Side-chain preferences of a minibinder at the surface of a DUF35 protein

A tyrosine on a loop of the target, a DUF35 domain-containing protein from Actinomycetes, formed a landmark of the site, meeting the second helix of a 66-residue minibinder. The binder's first helix lay across the target's strands, and a short binder strand paired with one of them. All structures, and every gain, loss or neutral effect described here, were computed rather than measured.

Target sequence: MMTDLTVDYYESLGRGQLVVQECGDCGALIMYPRYRCTECFSSNLGWRQVEGGGILHSFTIMRLGAPSGYEADLPYAVGIVKLDEGPQLLGRLWPGEDGTWDDYVCDARVTFKSAPAADVASRPAPWFERAKS

Starting binder sequence: DYMLVLAAIAWEYIMGNPEADDLDFAVLEEIQKMASKKHRYESDLSSEEAQKAIKELIKYYKEYLQ

Predicted complex (target, then binder):
Amino acid sequence: MMTDLTVDYYESLGRGQLVVQECGDCGALIMYPRYRCTECFSSNLGWRQVEGGGILHSFTIMRLGAPSGYEADLPYAVGIVKLDEGPQLLGRLWPGEDGTWDDYVCDARVTFKSAPAADVASRPAPWFERAKS
Amino acid sequence: DYMLVLAAIAWEYIMGNPEADDLDFAVLEEIQKMASKKHRYESDLSSEEAQKAIKELIKYYKEYLQ
Repeated sequence: MMTDLTVDYYESLGRGQLVVQECGDCGALIMYPRYRCTECFSSNLGWRQVEGGGILHSFTIMRLGAPSGYEADLPYAVGIVKLDEGPQLLGRLWPGEDGTWDDYVCDARVTFKSAPAADVASRPAPWFERAKS
Repeated sequence: DYMLVLAAIAWEYIMGNPEADDLDFAVLEEIQKMASKKHRYESDLSSEEAQKAIKELIKYYKEYLQ
């Protein structure tokens, strides 16, 4: 049974939109869905679309061994991205044109890019790519 | 340090779980904070052992955060 907590988040990802919660009382931005604000405990939470630009803090390339149900995705990469708006999140990293993650380094700029539609339907995740600069 | 790898696996488990609640997301946020080191990792995890470890970590943090 799916909880109400994640429905809006997944629907936004399906539209190619990255969202965070925003507290209507104190303005805190909350990356992972909550019923109450992490700062002031208000239940007045809404969704805010973010631009999707950020800095790649750290990342791992999963080559062998994956959680049950994700083995078909191997190899894949997951990174911690600090959004320009402030929140940090985990997300998948698109491989470069050569099919590798060799062009990624910590502190590189990345930007949100919609996942393939099939992956969004079965396993909703934000995806990021190296920003051109 | 394996904290980023553990965080990535916990993230996939929690985000893929249609029954995840706000305590699950609180756990994810805490595990993500513990992965504080800037680094590029390569991982080679036994899926069975890794899954057991992640499930125990999530259970531990749920008990801790309550």

Each variant carried changes to the binder and was compared with the parent sequence, meaning the best design up to that point.

The first variant combined p.Leu28Ile, p.Glu29Phe and p.Leu45Asn. Leu28 had rested on target Tyr32, Glu29 had formed a salt bridge with target Arg34, and the Leu45 backbone had hydrogen-bonded to target Gly65. The modelled interaction got weaker. No reliable binding geometry emerged, so the structure could not show which change was responsible.

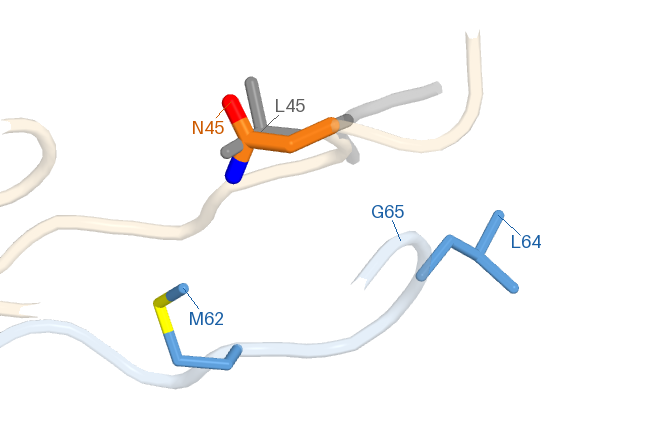
The p.Leu45Asn change near target Met62, Leu64 and Gly65, with the old side chain in gray, the new one in orange and target residues in blue. In every panel, a dashed line is a polar contact in that particular model; the text goes by what most predictions agree on, which may be fewer bonds.

The change p.Ala35Trp enlarged a loop residue that had only grazed target Ser58 and Ile80. The prediction was essentially unchanged, and the parent sequence was kept. Tryptophan lay against both residues and hydrogen-bonded to Ser58, suggesting that there was room here but little to gain from filling it.

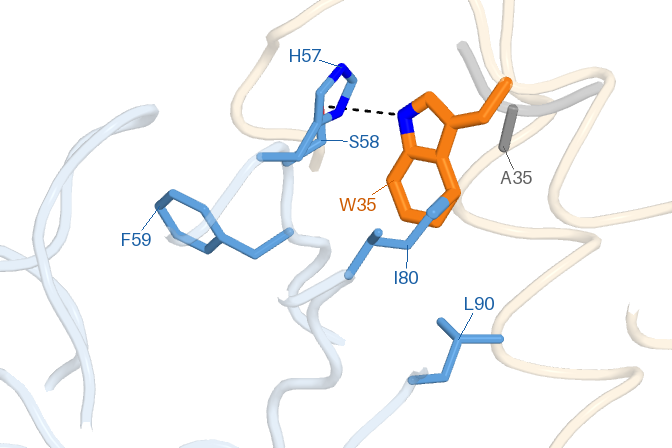
The p.Ala35Trp change beside target His57, Ser58 and Ile80.

Next came p.Glu12Lys, p.Phe25Leu and p.Glu42Arg. In the first helix, Glu12 had contacted target Tyr70, hydrogen-bonded to Tyr76 and paired with Arg92. Phe25 had touched target Leu5, Thr6, Tyr32 and Pro33, while Glu42 had lain against target Ile61 and paired with Arg63. This variant came out behind in the prediction. Its placement was uncertain, although putting positive charges opposite both arginines offered a plausible explanation.

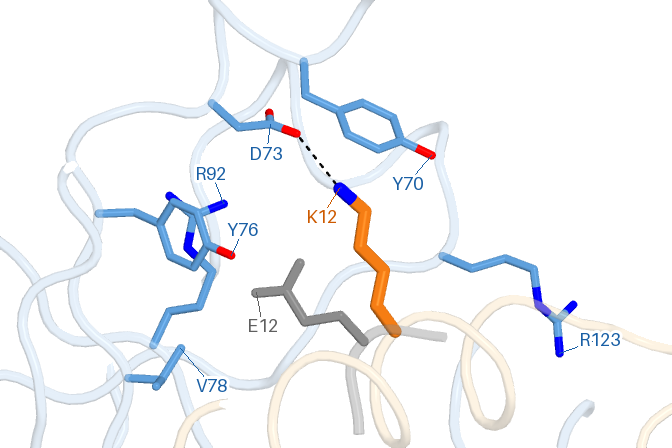
The p.Glu12Lys change among target Tyr70, Tyr76 and Arg92.

Tested alone, p.Leu45Asn altered the loop residue whose backbone had bonded to target Gly65. There was no appreciable predicted effect, and the change was not retained. Asn45 lost that bond and merely brushed target Leu64, while binder Ser47 came against Gly65. This tolerance suggested that the first variant's loss involved the changes at positions 28 or 29.

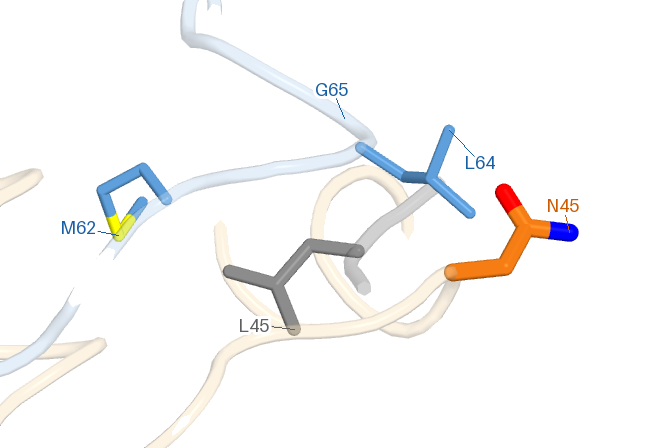
The p.Leu45Asn change on its own, near target Leu64 and Gly65.

With p.Phe25Glu, an acid replaced the second-helix ring that had touched target Leu5, Thr6, Tyr32 and Pro33. A predicted loss followed. The model gave no dependable arrangement, but a charged group may have been costly to bury against this largely nonpolar patch.

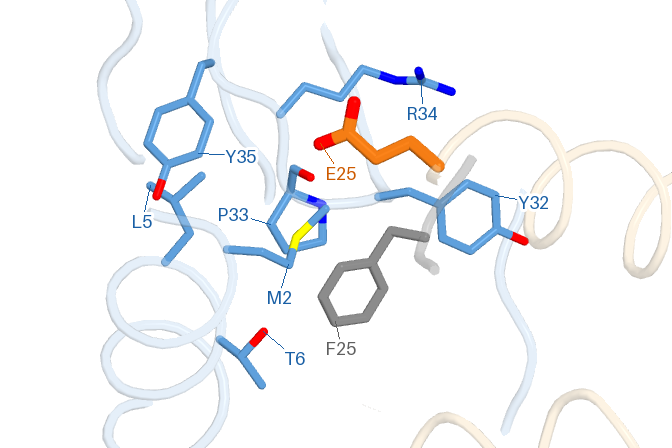
The p.Phe25Glu change beside target Leu5, Thr6, Tyr32 and Pro33.

The change p.Ser46Thr added a methyl group to a loop residue with no persistent target contact. The modelled interaction got stronger, and this variant became the parent sequence. Thr46 itself only skimmed target Gly65. Elsewhere, binder Trp11 reached target Tyr32, and binder Asp22 and Arg40 hydrogen-bonded to the backbones of target Tyr35 and Trp101, respectively. The branched side chain may have steadied the loop, though its own contacts did not explain the gain.

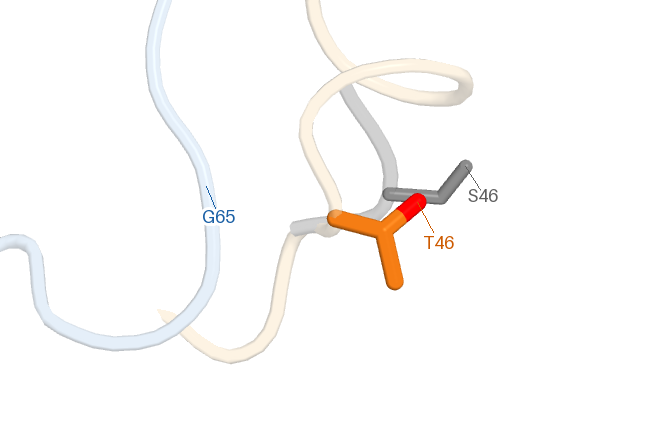
The p.Ser46Thr change near target Gly65.

In p.Glu12Phe, an aromatic ring replaced the acid that had engaged target Tyr70, Tyr76 and Arg92. The variant drew level in the prediction, and Glu12 stayed. Phenylalanine spread across target Pro67, Tyr70, Tyr76, Val78 and Arg92, so broader packing apparently compensated for the missing salt bridge and hydrogen bond.

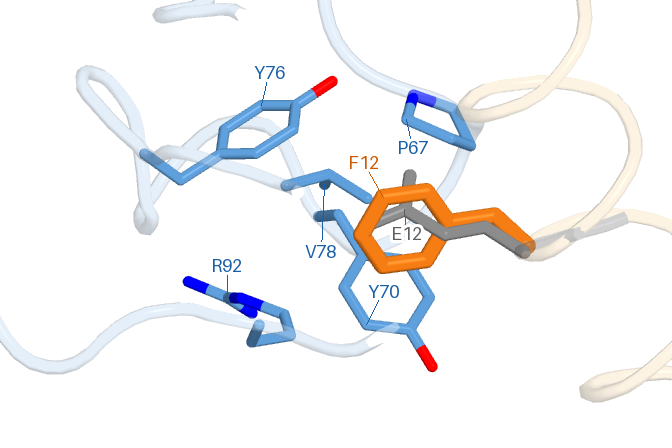
The p.Glu12Phe change among target Pro67, Tyr70, Tyr76, Val78 and Arg92.

Another variant joined p.Val5Ile, p.Asp44Lys and p.Leu45Ser. Val5 had sat against target Thr60 and Met62, Asp44 had lightly touched target Leu64, and Leu45 had made its backbone bond to target Gly65. The result was a predicted loss. All the replacements preserved those contacts, leaving no evident local cause, but binder Trp11 lost contact with target Tyr32 and Pro126 and its bond to the Leu90 backbone.

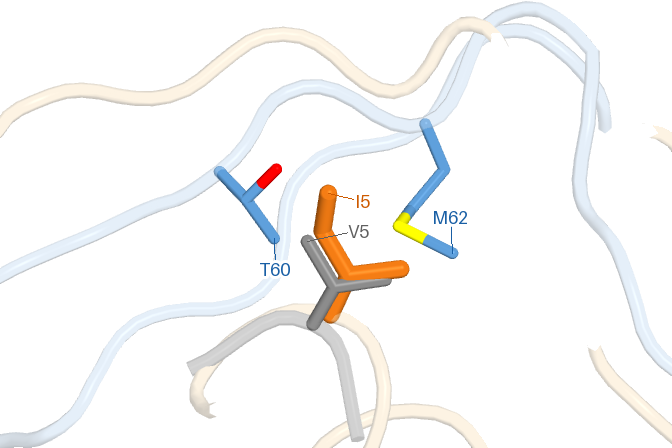
The p.Val5Ile change beside target Thr60 and Met62.

The changes p.Gln32Ile, p.Arg40Ile and p.Tyr41His were made together. Binder Gln32 had hydrogen-bonded to target Tyr32 and the Gln88 backbone while touching Leu89 and Leu90. On the binder strand, Arg40 had contacted target Phe59 and bonded to Trp101 and Asp102, and Tyr41 had lain on target Thr60, pairing its backbone with Phe59 and Ile61. The modelled interaction got much weaker. The isoleucines retained only nonpolar contacts, and strand pairing was lost at binder positions 39 and 41. This erosion of polar bonding probably mattered, although no single change could be blamed.

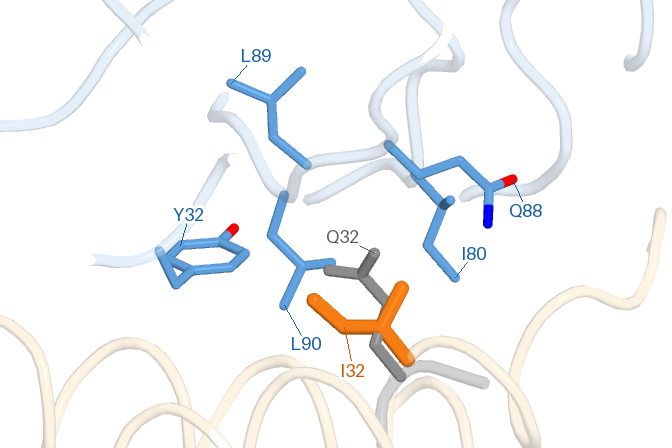
The p.Gln32Ile change among target Tyr32, Ile80, Gln88, Leu89 and Leu90.

Near the start of the first helix, p.Leu4Tyr replaced a side chain nestled among target Ser58, Phe59, Thr60 and Ile80. It came out behind in the prediction. Tyrosine kept the Ser58 contact and made a backbone-mediated hydrogen bond to Thr60, but no longer packed against the others, and binder Tyr41 lost its bond to Thr60. The ring was probably too bulky for this space.

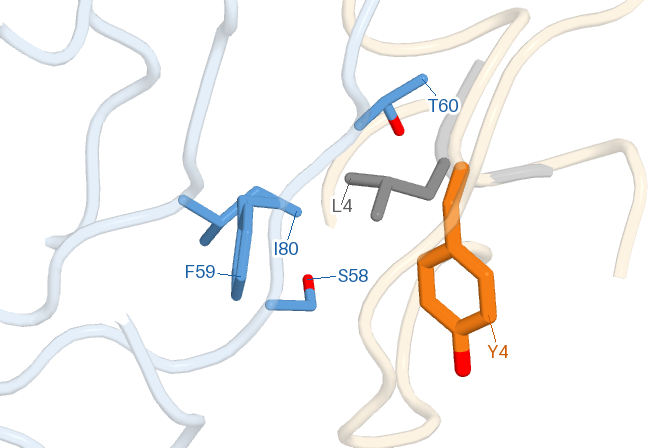
The p.Leu4Tyr change beside target Ser58, Phe59, Thr60 and Ile80.

A further variant carried p.Glu12Ala, p.Arg40Leu and p.Ala50Asn. Glu12 and Arg40 had formed salt bridges with target Arg92 and Asp102, respectively, whereas Ala50, in the third helix, had grazed target Ala66 and Pro67. The predicted loss was large. Ala12 touched only target Pro67 and Tyr70, Leu40 only Phe59, and Asn50 brushed Gly65. Both salt bridges had gone, seemingly without enough new packing to compensate.

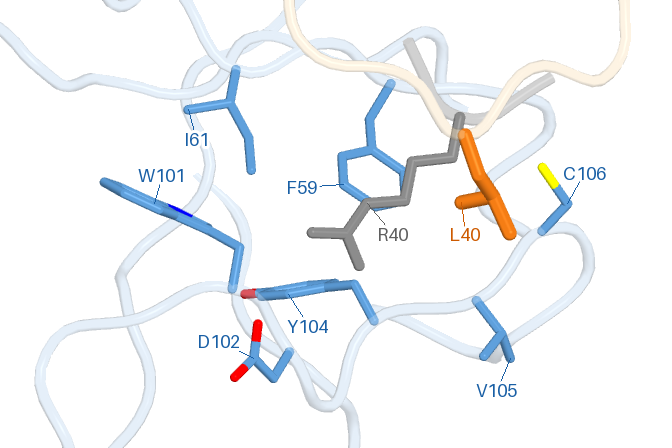
The p.Arg40Leu change near target Phe59, Trp101 and Asp102.

The single change p.Glu12Arg reversed the charge that had faced target Arg92, beside Tyr70 and Tyr76. This variant fell far behind in the prediction. Arg12 touched target Pro67 and Tyr70 and found a salt bridge with Asp73, but left Tyr76 and lay close to Arg92. Repulsion was a likely cause, consistent with the earlier lysine-containing variant and the tolerance of neutral phenylalanine.

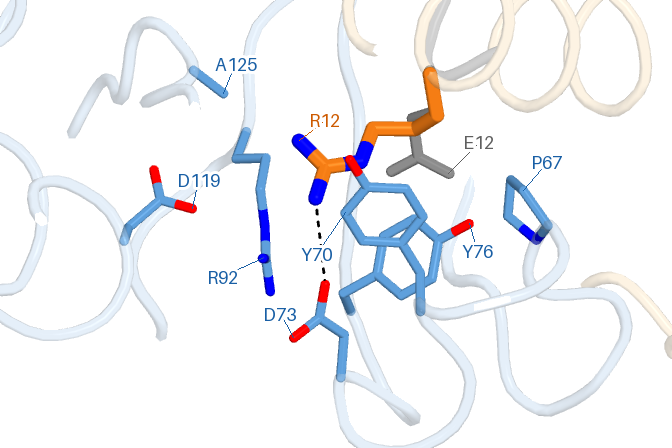
The p.Glu12Arg change among target Tyr70, Asp73, Tyr76 and Arg92.

In another combination, p.Leu28Thr, p.Glu29Phe and p.Tyr41His altered the residues that had met target Tyr32, Arg34 and the Phe59–Ile61 strand, respectively. The modelled interaction weakened greatly. Thr28 scarcely reached Tyr32, and Phe29 leaned on that ring instead of pairing with Arg34. Binder Trp11 also lost target Val78, Gly91 and Arg92. Because His41 preserved strand pairing this time, the helix changes were the likelier cause.

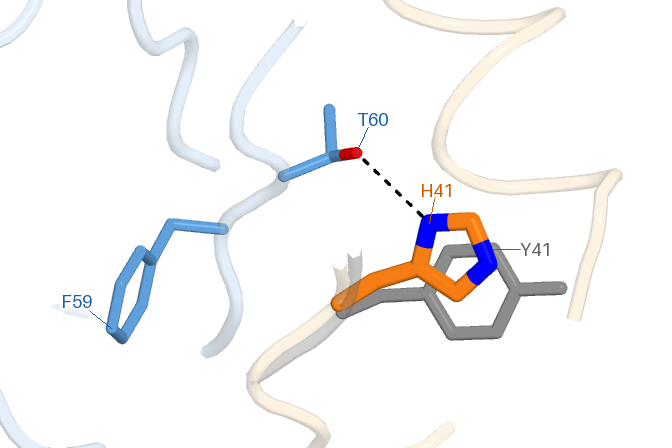
The p.Tyr41His change beside target Phe59 and Thr60.

The next set comprised p.Leu4Ile, p.Leu28Tyr and p.His39Thr. Leu4 had occupied the space between target Ser58, Phe59, Thr60 and Ile80, Leu28 had touched target Tyr32, and His39 had paired its backbone with target Phe59. The prediction showed a loss. The original contacts nevertheless survived, with Tyr28 adding a hydrogen bond to Tyr32 and contact with Leu90, and Thr39 a bond to Ser58. Binder Ile9 lost target Met62 and binder Trp11 its bond to Leu90, but the cause remained unclear.

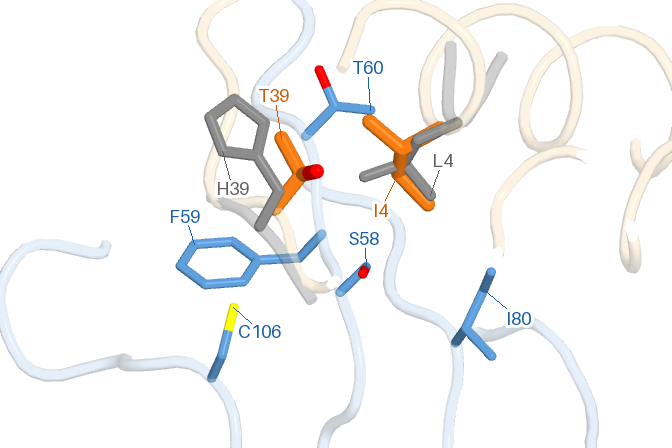
The p.Leu4Ile and p.His39Thr changes near target Ser58, Phe59, Thr60 and Ile80.

The changes p.Leu4Thr, p.Asp24Glu and p.Phe25Asn were then combined. Leu4 had packed by target Ser58 and Ile80, Asp24 had lacked a lasting contact, and Phe25 had covered the patch around target Tyr32 and Pro33. A large predicted gain made this the new parent sequence. Thr4 hydrogen-bonded to Ser58 and still touched Phe59, Asn25 rested on Tyr32 and bonded to the Pro33 backbone, and Glu24 remained free of steady contact. Binder Ala7 also reached target Leu90. Compact, uncharged polar groups may have allowed closer seating, which would fit the poorer results with Tyr4 and Glu25, but none of these changes was tested alone.

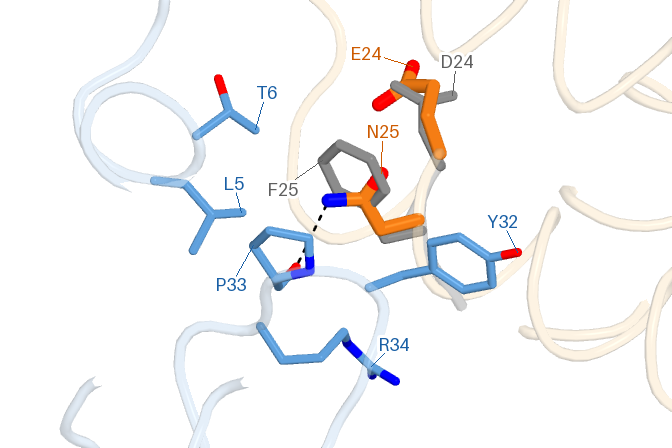
The p.Phe25Asn and p.Asp24Glu changes near target Tyr32, Pro33 and Arg34.

In the first helix, p.Met15Leu replaced a residue that had lain against target Tyr9 and Tyr10, with a backbone-mediated hydrogen bond to the latter. The modelled interaction became far weaker. Leucine retained only its packing on Tyr10, suggesting that methionine's longer, flexible chain was better able to span both rings.

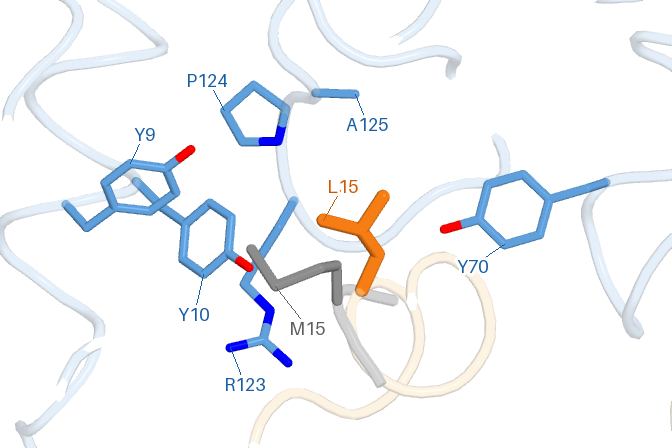
The p.Met15Leu change beside target Tyr9 and Tyr10.

The best design overall therefore carried p.Ser46Thr together with p.Leu4Thr, p.Asp24Glu and p.Phe25Asn. It came out far ahead of the starting binder in the prediction, with a confidently modelled interface.

Final binder sequence: DYMTVLAAIAWEYIMGNPEADDLENAVLEEIQKMASKKHRYESDLTSEEAQKAIKELIKYYKEYLQ

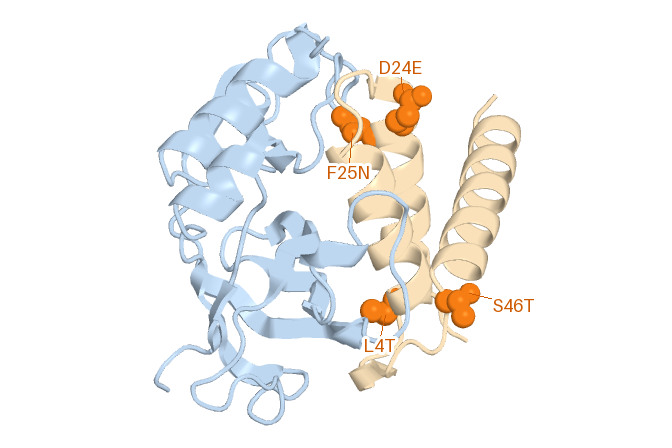
The final complex, with the target in pale blue, the binder in pale orange and side chains differing from the start as orange spheres.

Taken together, the predictions favored a binder that paired its strand at positions 39–43 with target Phe59–Ile61 and laid Trp11, never itself varied, across target Val78 and Leu90–Arg92. They favored methionine at position 15 against target Tyr9 and Tyr10, and glutamate or phenylalanine at position 12 beside target Arg92. Small polar residues at positions 4 and 25, bonding to target Ser58 and Pro33, were favored as part of a combination, and threonine was preferred to serine at position 46. Evidence from combined changes also supported keeping binder Leu28 and Gln32 against target Tyr32, and binder Glu29, Arg40 and Glu42 opposite target Arg34, Asp102 and Arg63, respectively. The predictions argued against a positive charge at position 12, tyrosine at position 4, glutamate at position 25, leucine at position 15, and exchanging several polar bonds for nonpolar contact at once.